Scientist: The target is a PDZ domain-containing protein from Percomorphaceae: ESKVHQLISFYSGMYIAQLQGGAPWGFTLQGGLEHGEPLIISKVEEGGKADALECPLQAGDEIRIINGINLTGYRQEAIALVKGSYKTLQITVRR

The starting antibody Fv, numbered sequentially along each chain: VH: QVQLVQSGAEVKKPGSSVKVSCKASGGSFNFQMISWVRQAPGQGLEWMGRIVPLFGIANYAQKFQGRVTITADKSTSTAYMELSSLRSEDTAVYYCARPPDDDFKPYNIFEYWGQGTLVTVSS VL: DIQMTQSPSSVSASVGDRVTITCRASQGIRNNLAWYQQTPGKAPKLLIYAASTLNSGVPSRFSGSGSGTDFTLTISSLQPEDFATYYCQQFYDSPLTFGPGTKVDIK

The predicted pose of the binder on its target:
Amino acid sequence: ESKVHQLISFYSGMYIAQLQGGAPWGFTLQGGLEHGEPLIISKVEEGGKADALECPLQAGDEIRIINGINLTGYRQEAIALVKGSYKTLQITVRR
Amino acid sequence: QVQLVQSGAEVKKPGSSVKVSCKASGGSFNFQMISWVRQAPGQGLEWMGRIVPLFGIANYAQKFQGRVTITADKSTSTAYMELSSLRSEDTAVYYCARPPDDDFKPYNIFEYWGQGTLVTVSS
Amino acid sequence: DIQMTQSPSSVSASVGDRVTITCRASQGIRNNLAWYQQTPGKAPKLLIYAASTLNSGVPSRFSGSGSGTDFTLTISSLQPEDFATYYCQQFYDSPLTFGPGTKVDIK
């Protein structure tokens, strides 16, 4: 309905967040296939863009999709997509 | 050591185009943004746009939308900025710039800069 | 777009002087501000990021402060190599924007 609802998906524990304005988006990543680990949000900056969402992103959320692109699991790819997000960032996580 | 080396100065006529190159060495090219910033004589710095070479995704400041094209050649670690329909007010030094390699530093700041390319547009 | 302003546009100072430069953003940018130094004929050099964090190799006489909309760069004891133009830059929103610059000249 409204874009302010963050398009959150409730089944399978998947959540969609939409961030506005540009980087910095207010979260950091860790893990990834480089080390045989899931790619997760490591930290959400208090008061930052990711924290200010109606349904904020959380540390421990596993990142699955960035800007409609299904991730391979590599952290470098995800970081490049996040850095490459100009005015909006859509990120889908599994919680 | 990260180094950005730009192509040489150019003199252009109004209405033509210029393409400035920026060859990167000493660091990761594919995963870092390359930005273009210009400076008219005696004036301040103006951000034009940027590209992420890995995905070829470029974005431009609205002022330059439709006139600027930023590209990257991953095989040569070289970024390009092409500005079309040149006017005298496009006379400037054009810089390429990129962020620190450190993942804990912001990536929309400019640690490394090319030497600058003077583009002179005169009739 | 976030507009950046700087004050003063220029300042004349002597070696050893304390110099203070201000930068203002048209909206809150938290601490997402960087400062650059540019000497004539050279590319800008990153001095400070995140409003107050000195970049590697930057002398401790440089300091930055502020958050939100108002920011300050301070040179505690001006040295001959500090005569340059100083620019602030916000990195809170796209597009990235710079202040108009503050020229620090020898008195």

Colleague: Every structure and effect here comes from computational prediction rather than measurement.

Scientist: In the light chain's CDR-L3, L:Y92 rests against target K49 and hydrogen-bonds to it through its backbone. Should I worry about L:Y92T?

Colleague: Yes, binding is predicted to worsen. Threonine keeps the backbone bond but loses the packing. A short, branched side chain may suit this spot less than a flat ring.

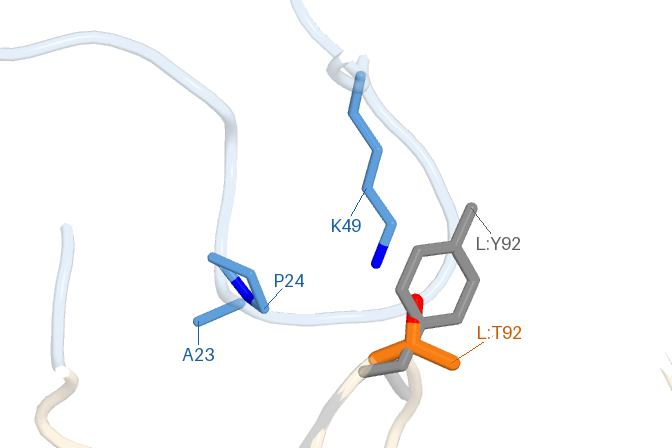
L:Y92T beside target A23, P24 and K49, with the old side chain gray, the new one orange and target residues blue. Only one of the repeated predictions is pictured each time, with dashes for its possible hydrogen bonds; some don't hold up in repeat predictions, and the text doesn't count them.

Scientist: In the heavy chain's CDR-H2, H:N59 touches target Y86. Is H:N59S an improvement?

Colleague: No, a predicted regression. Serine still touches Y86, but H:R50 shifts from target G84 toward S85 and Y86. Asparagine's longer amide may fit this loop better.

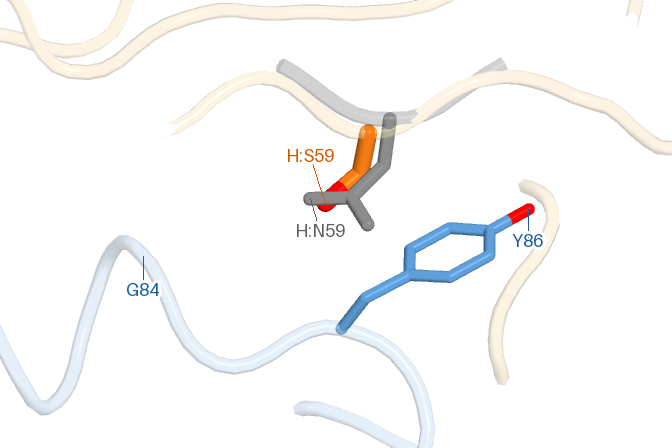
H:N59S beside target G84 and Y86.

Scientist: L:R30, in CDR-L1, forms a salt bridge with target E45 and bonds to the backbone of E46 and G47. Does L:R30N sacrifice binding strength?

Colleague: Yes, predicted strength drops. Asparagine makes no lasting contact, probably because it is too short to reach that loop.

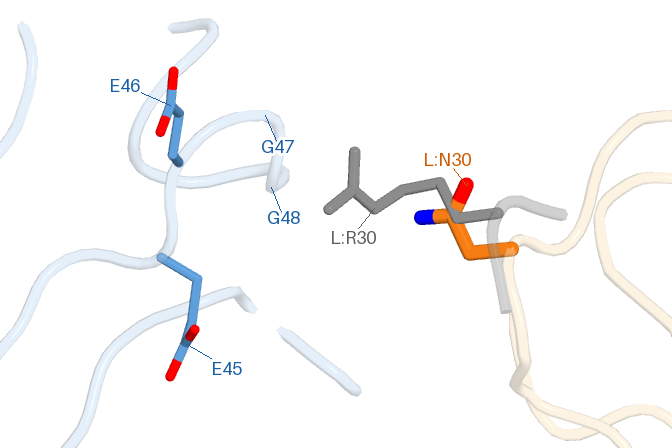
L:R30N beside target E45 through G48.

Scientist: H:F31, in CDR-H1, leans on target Q76. True or false: H:F31Y/L:R30S, which also replaces that arginine, binds less well than the parent sequence.

Colleague: True, as modelled. The tyrosine adds contact with target E77 and A80, but serine loses the E45 loop, and H:N108 loses its bond to target A23. I suspect the shortened L:30, though this variant cannot separate the changes.

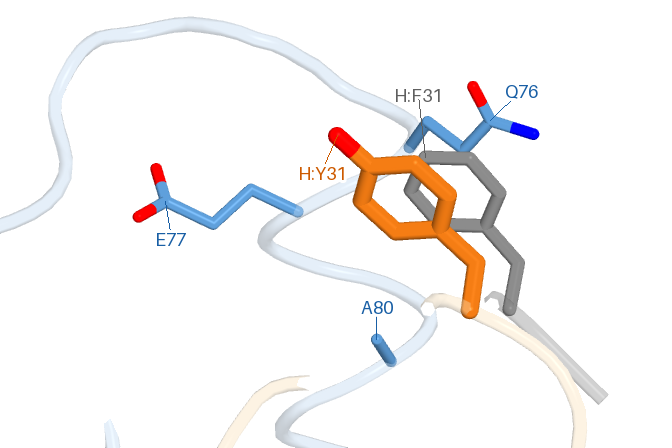
H:F31Y beside target Q76, E77 and A80.

Scientist: Would ordering L:R30Y, with a larger residue facing target E45, give me a better binder?

Colleague: No, a much worse one is predicted. The complex has no reliable modelled arrangement, so I can only guess that a rigid ring cannot follow arginine's flexible path.

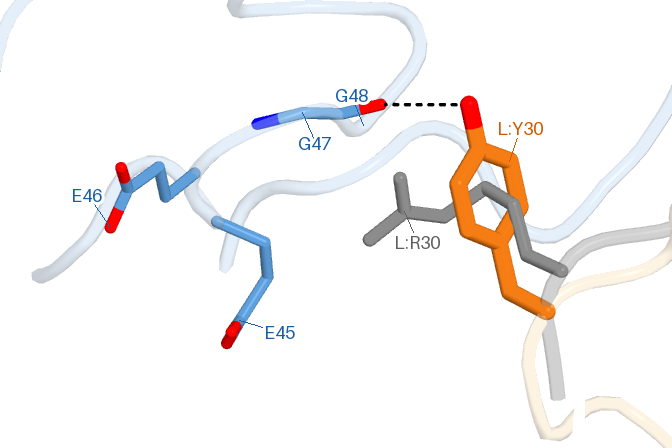
L:R30Y beside target E45 through G48.

Scientist: H:Y107, in CDR-H3, lies against target A23 and K83. Tell me plainly whether H:Y107N helps or harms.

Colleague: It harms predicted binding badly, leaving the antibody's placement uncertain. A small polar amide probably cannot replace the broad surface that the ring offers both residues.

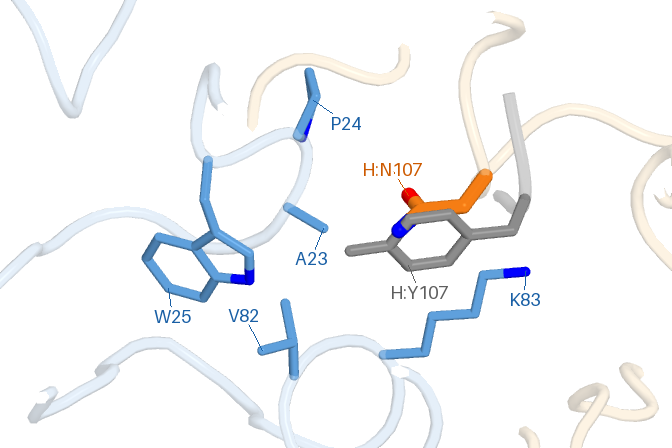
H:Y107N beside target A23, W25, V82 and K83.

Scientist: H:M33, in CDR-H1, only grazes target K83. Might H:M33G wreck binding?

Colleague: It is predicted to weaken it. Glycine loses that contact, H:R50 leaves target G84 for S85, and H:V52 and H:L54 settle against the target's helix. Methionine's bulk may support the surrounding loops.

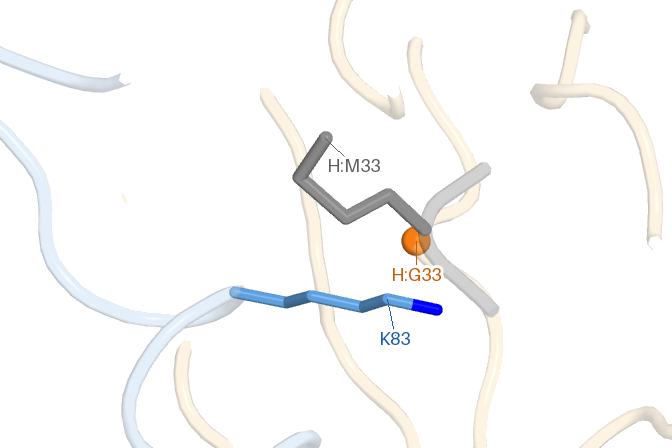
H:M33G beside target K83.

Scientist: Back to the ring against target A23 and K83. Is H:Y107I an improvement?

Colleague: No, a large predicted regression, with no dependable docking. Hydrophobicity alone seems insufficient; branched isoleucine lacks tyrosine's reach and flat face.

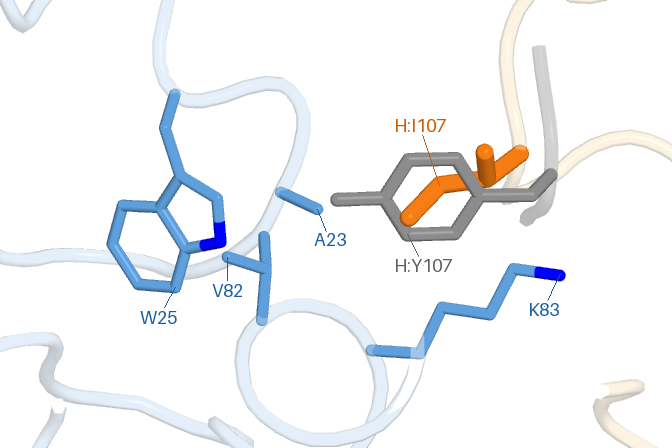
H:Y107I beside target A23, W25, V82 and K83.

Scientist: H:P99, in CDR-H3, makes no consistent target contact. Does H:P99E cost binding strength?

Colleague: No, predicted strength improves. Glutamate packs against target K83 and forms a salt bridge with it, probably helping by giving that partly enclosed positive charge a partner. This variant becomes the parent sequence.

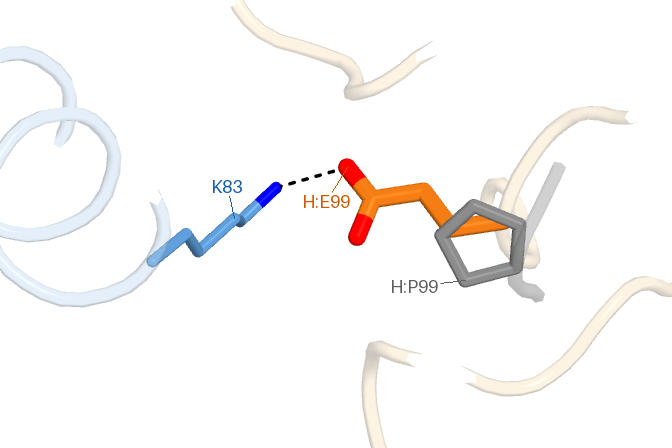
H:P99E beside target K83.

Scientist: H:F31 now touches target Q76 and bonds to K83 through its backbone. True or false: H:F31Y alone binds less well than the parent sequence.

Colleague: False; it is predicted to bind about as well. Both contacts persist, and the hydroxyl finds no partner. That supports suspecting L:R30S earlier, although the parent sequence differed. Phenylalanine stays.

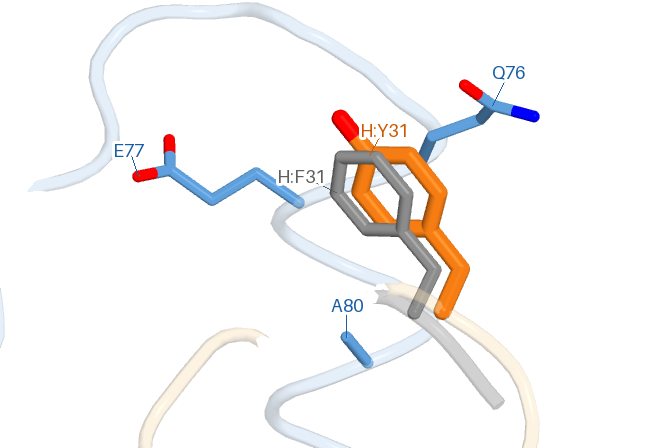
H:F31Y beside target Q76, E77 and A80.

Scientist: Would ordering H:N59I, replacing the asparagine against target Y86, get me a better binder?

Colleague: No, the prediction is far worse, with no trustworthy binding geometry. Isoleucine cannot hydrogen-bond through its side chain and may crowd the target's backbone. With serine also falling short, both size and polarity seem to matter.

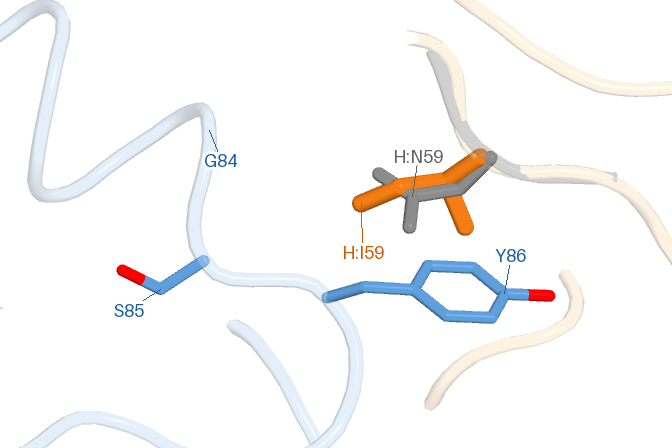
H:N59I laid onto the parent sequence's pose, beside target G84, S85 and Y86.

Scientist: H:R50, in CDR-H2, touches target G84 and bonds to the backbone of K83 and G84. Does H:R50N help or harm?

Colleague: Neither, really, in the prediction. Asparagine loses those contacts, but H:N59 picks up a bond to G84, which may compensate. The parent sequence keeps arginine.

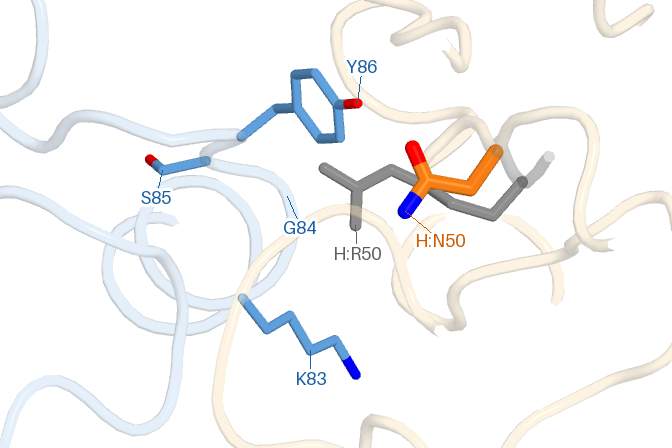
H:R50N beside target K83 through Y86.

Scientist: I'm worried about H:Y107M, given the tyrosine's contacts with target A23 and K83. Should I be?

Colleague: Yes, binding is predicted to worsen, though less than with asparagine or isoleucine. Methionine holds K83 but loses A23, and H:R50 loses its bond to target G84. A long, flexible chain apparently replaces only part of the ring.

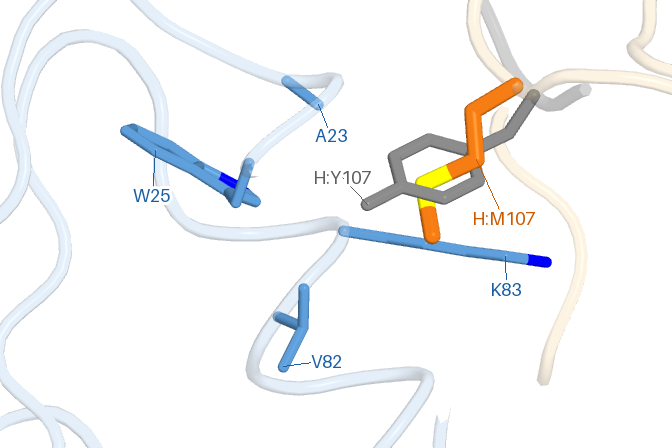
H:Y107M beside target A23, W25, V82 and K83.

Scientist: H:M33 now packs against target K83, and L:Y92 still packs against and bonds to K49. Is H:M33I/L:Y92H an improvement?

Colleague: Yes, a predicted improvement, and both changes join the parent sequence. Isoleucine keeps the K83 contact. Histidine keeps the backbone bond but loses the K49 packing, and H:Y107 slips off target A23. These contacts don't explain the gain, and neither change can be credited alone.

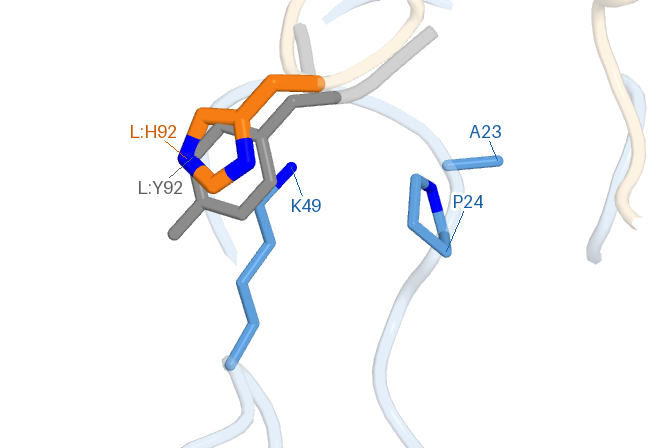
L:Y92H beside target A23, P24 and K49.

Scientist: H:V52, in CDR-H2, sits against target G84. Does H:V52Y give up binding strength?

Colleague: No, predicted strength is preserved. Tyrosine also covers target A80 and K83, and H:Y107 regains A23, but H:R50 loses G84 and H:L54 loses E77. Gains and losses may cancel, and valine stays.

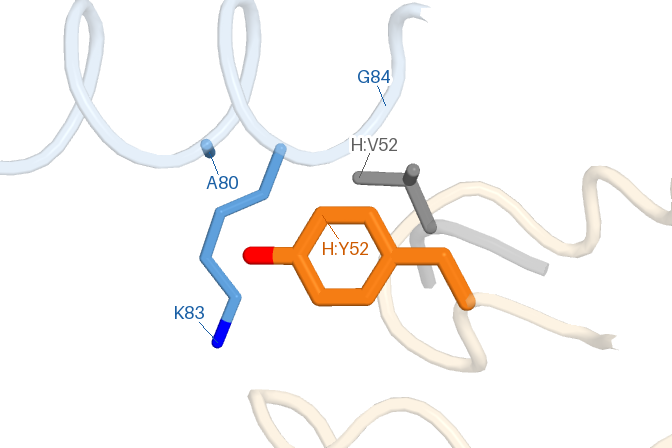
H:V52Y beside target A80, K83 and G84.

Scientist: L:R30 still pairs with target E45 and bonds to the backbone of G47. True or false: L:R30M binds less well than the parent sequence.

Colleague: False; modelled binding is about equal. Methionine gives up both bonds but touches target G48, while L:H92 packs against K49. Length and flexibility may matter more than charge here, though the other replacements had a different parent sequence. Arginine remains.

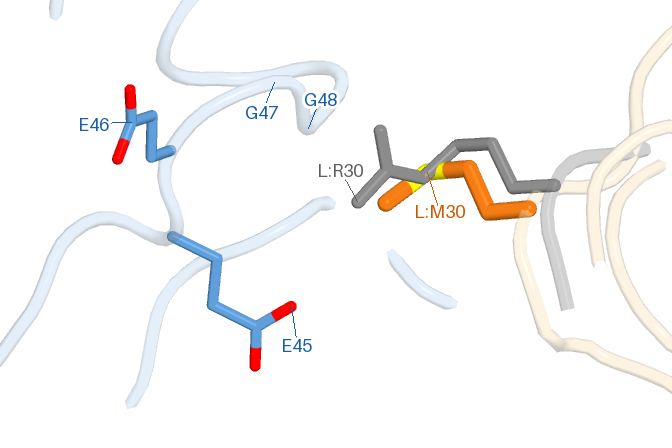
L:R30M beside target E45 through G48.

Scientist: H:F55, in CDR-H2, covers target E77 and L81, and L:N32, in CDR-L1, touches P24. Would ordering H:F55L/L:N32Y give me a better binder?

Colleague: No, an equivalent one is expected. Leucine covers A80 and L81, and tyrosine keeps P24 while adding a hydrogen bond to target E45. Meanwhile H:L54 loses E77 and H:Y60 loses its backbone bond to target Y86. The individual effects are unresolved, and neither change is kept.

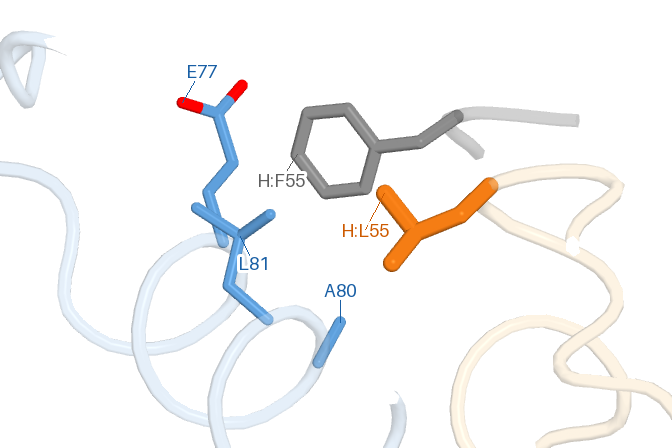
H:F55L beside target E77, A80 and L81.

Scientist: L:S94, in CDR-L3, touches target Y86 and bonds to the backbone of G21 and Y86. Plainly, does L:S94D help or harm?

Colleague: It helps predicted binding and is kept. Aspartate retains the G21 bond and Y86 packing, touches target K87, and bonds to K87's backbone instead of Y86's. H:V52 also gains target A80 and K83. A carboxylate is a good acceptor for a backbone amide, and the nearby lysine may favor its charge, though no salt bridge appears.

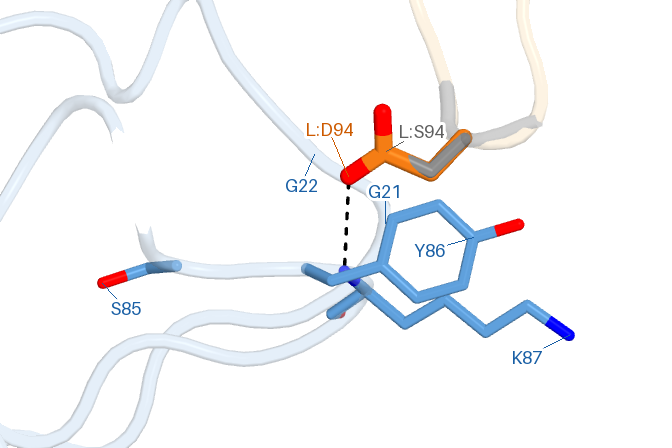
L:S94D beside target G21, G22, S85, Y86 and K87.

Scientist: Which design comes out best overall?

Colleague: The one carrying H:M33I/H:P99E/L:Y92H/L:S94D, with a confidently modelled interface and far better predicted binding than the start: VH: QVQLVQSGAEVKKPGSSVKVSCKASGGSFNFQIISWVRQAPGQGLEWMGRIVPLFGIANYAQKFQGRVTITADKSTSTAYMELSSLRSEDTAVYYCAREPDDDFKPYNIFEYWGQGTLVTVSS VL: DIQMTQSPSSVSASVGDRVTITCRASQGIRNNLAWYQQTPGKAPKLLIYAASTLNSGVPSRFSGSGSGTDFTLTISSLQPEDFATYYCQQFHDDPLTFGPGTKVDIK

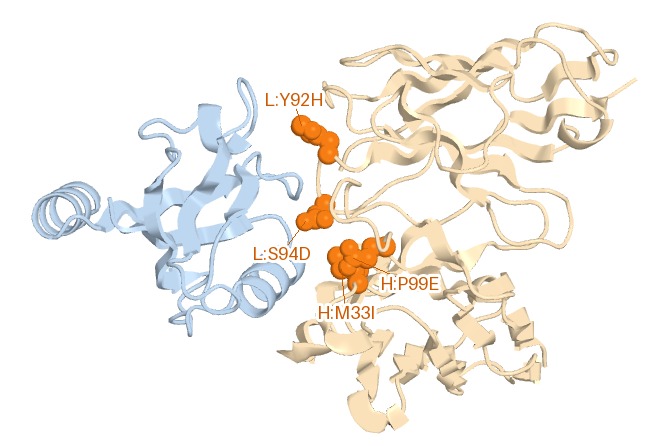
The final complex, with the target pale blue, the binder pale orange and the changed side chains as orange spheres.

Scientist: So what does this target want from a binder?

Colleague: The predictions favor surrounding target K83 with an acid at H:99, a nonpolar side chain at H:33 and tyrosine at H:107, which also reaches A23. At the target's G84 to K87 loop, they favor asparagine at H:59 and aspartate at L:94, with H:W47 against Y86.

Target K49 pairs with L:D93 and the backbone of L:92, where a ring seems preferable. The E45 loop suits a long, flexible side chain at L:30. H:F31, H:V52, H:L54 and H:F55 cover the target's helix from Q76 to K83, where extra bulk at H:31 or H:52 brings no predicted gain.

The predictions argue against short residues or tyrosine at L:30, glycine at H:33, threonine at L:92, serine or isoleucine at H:59, and giving up the ring at H:107.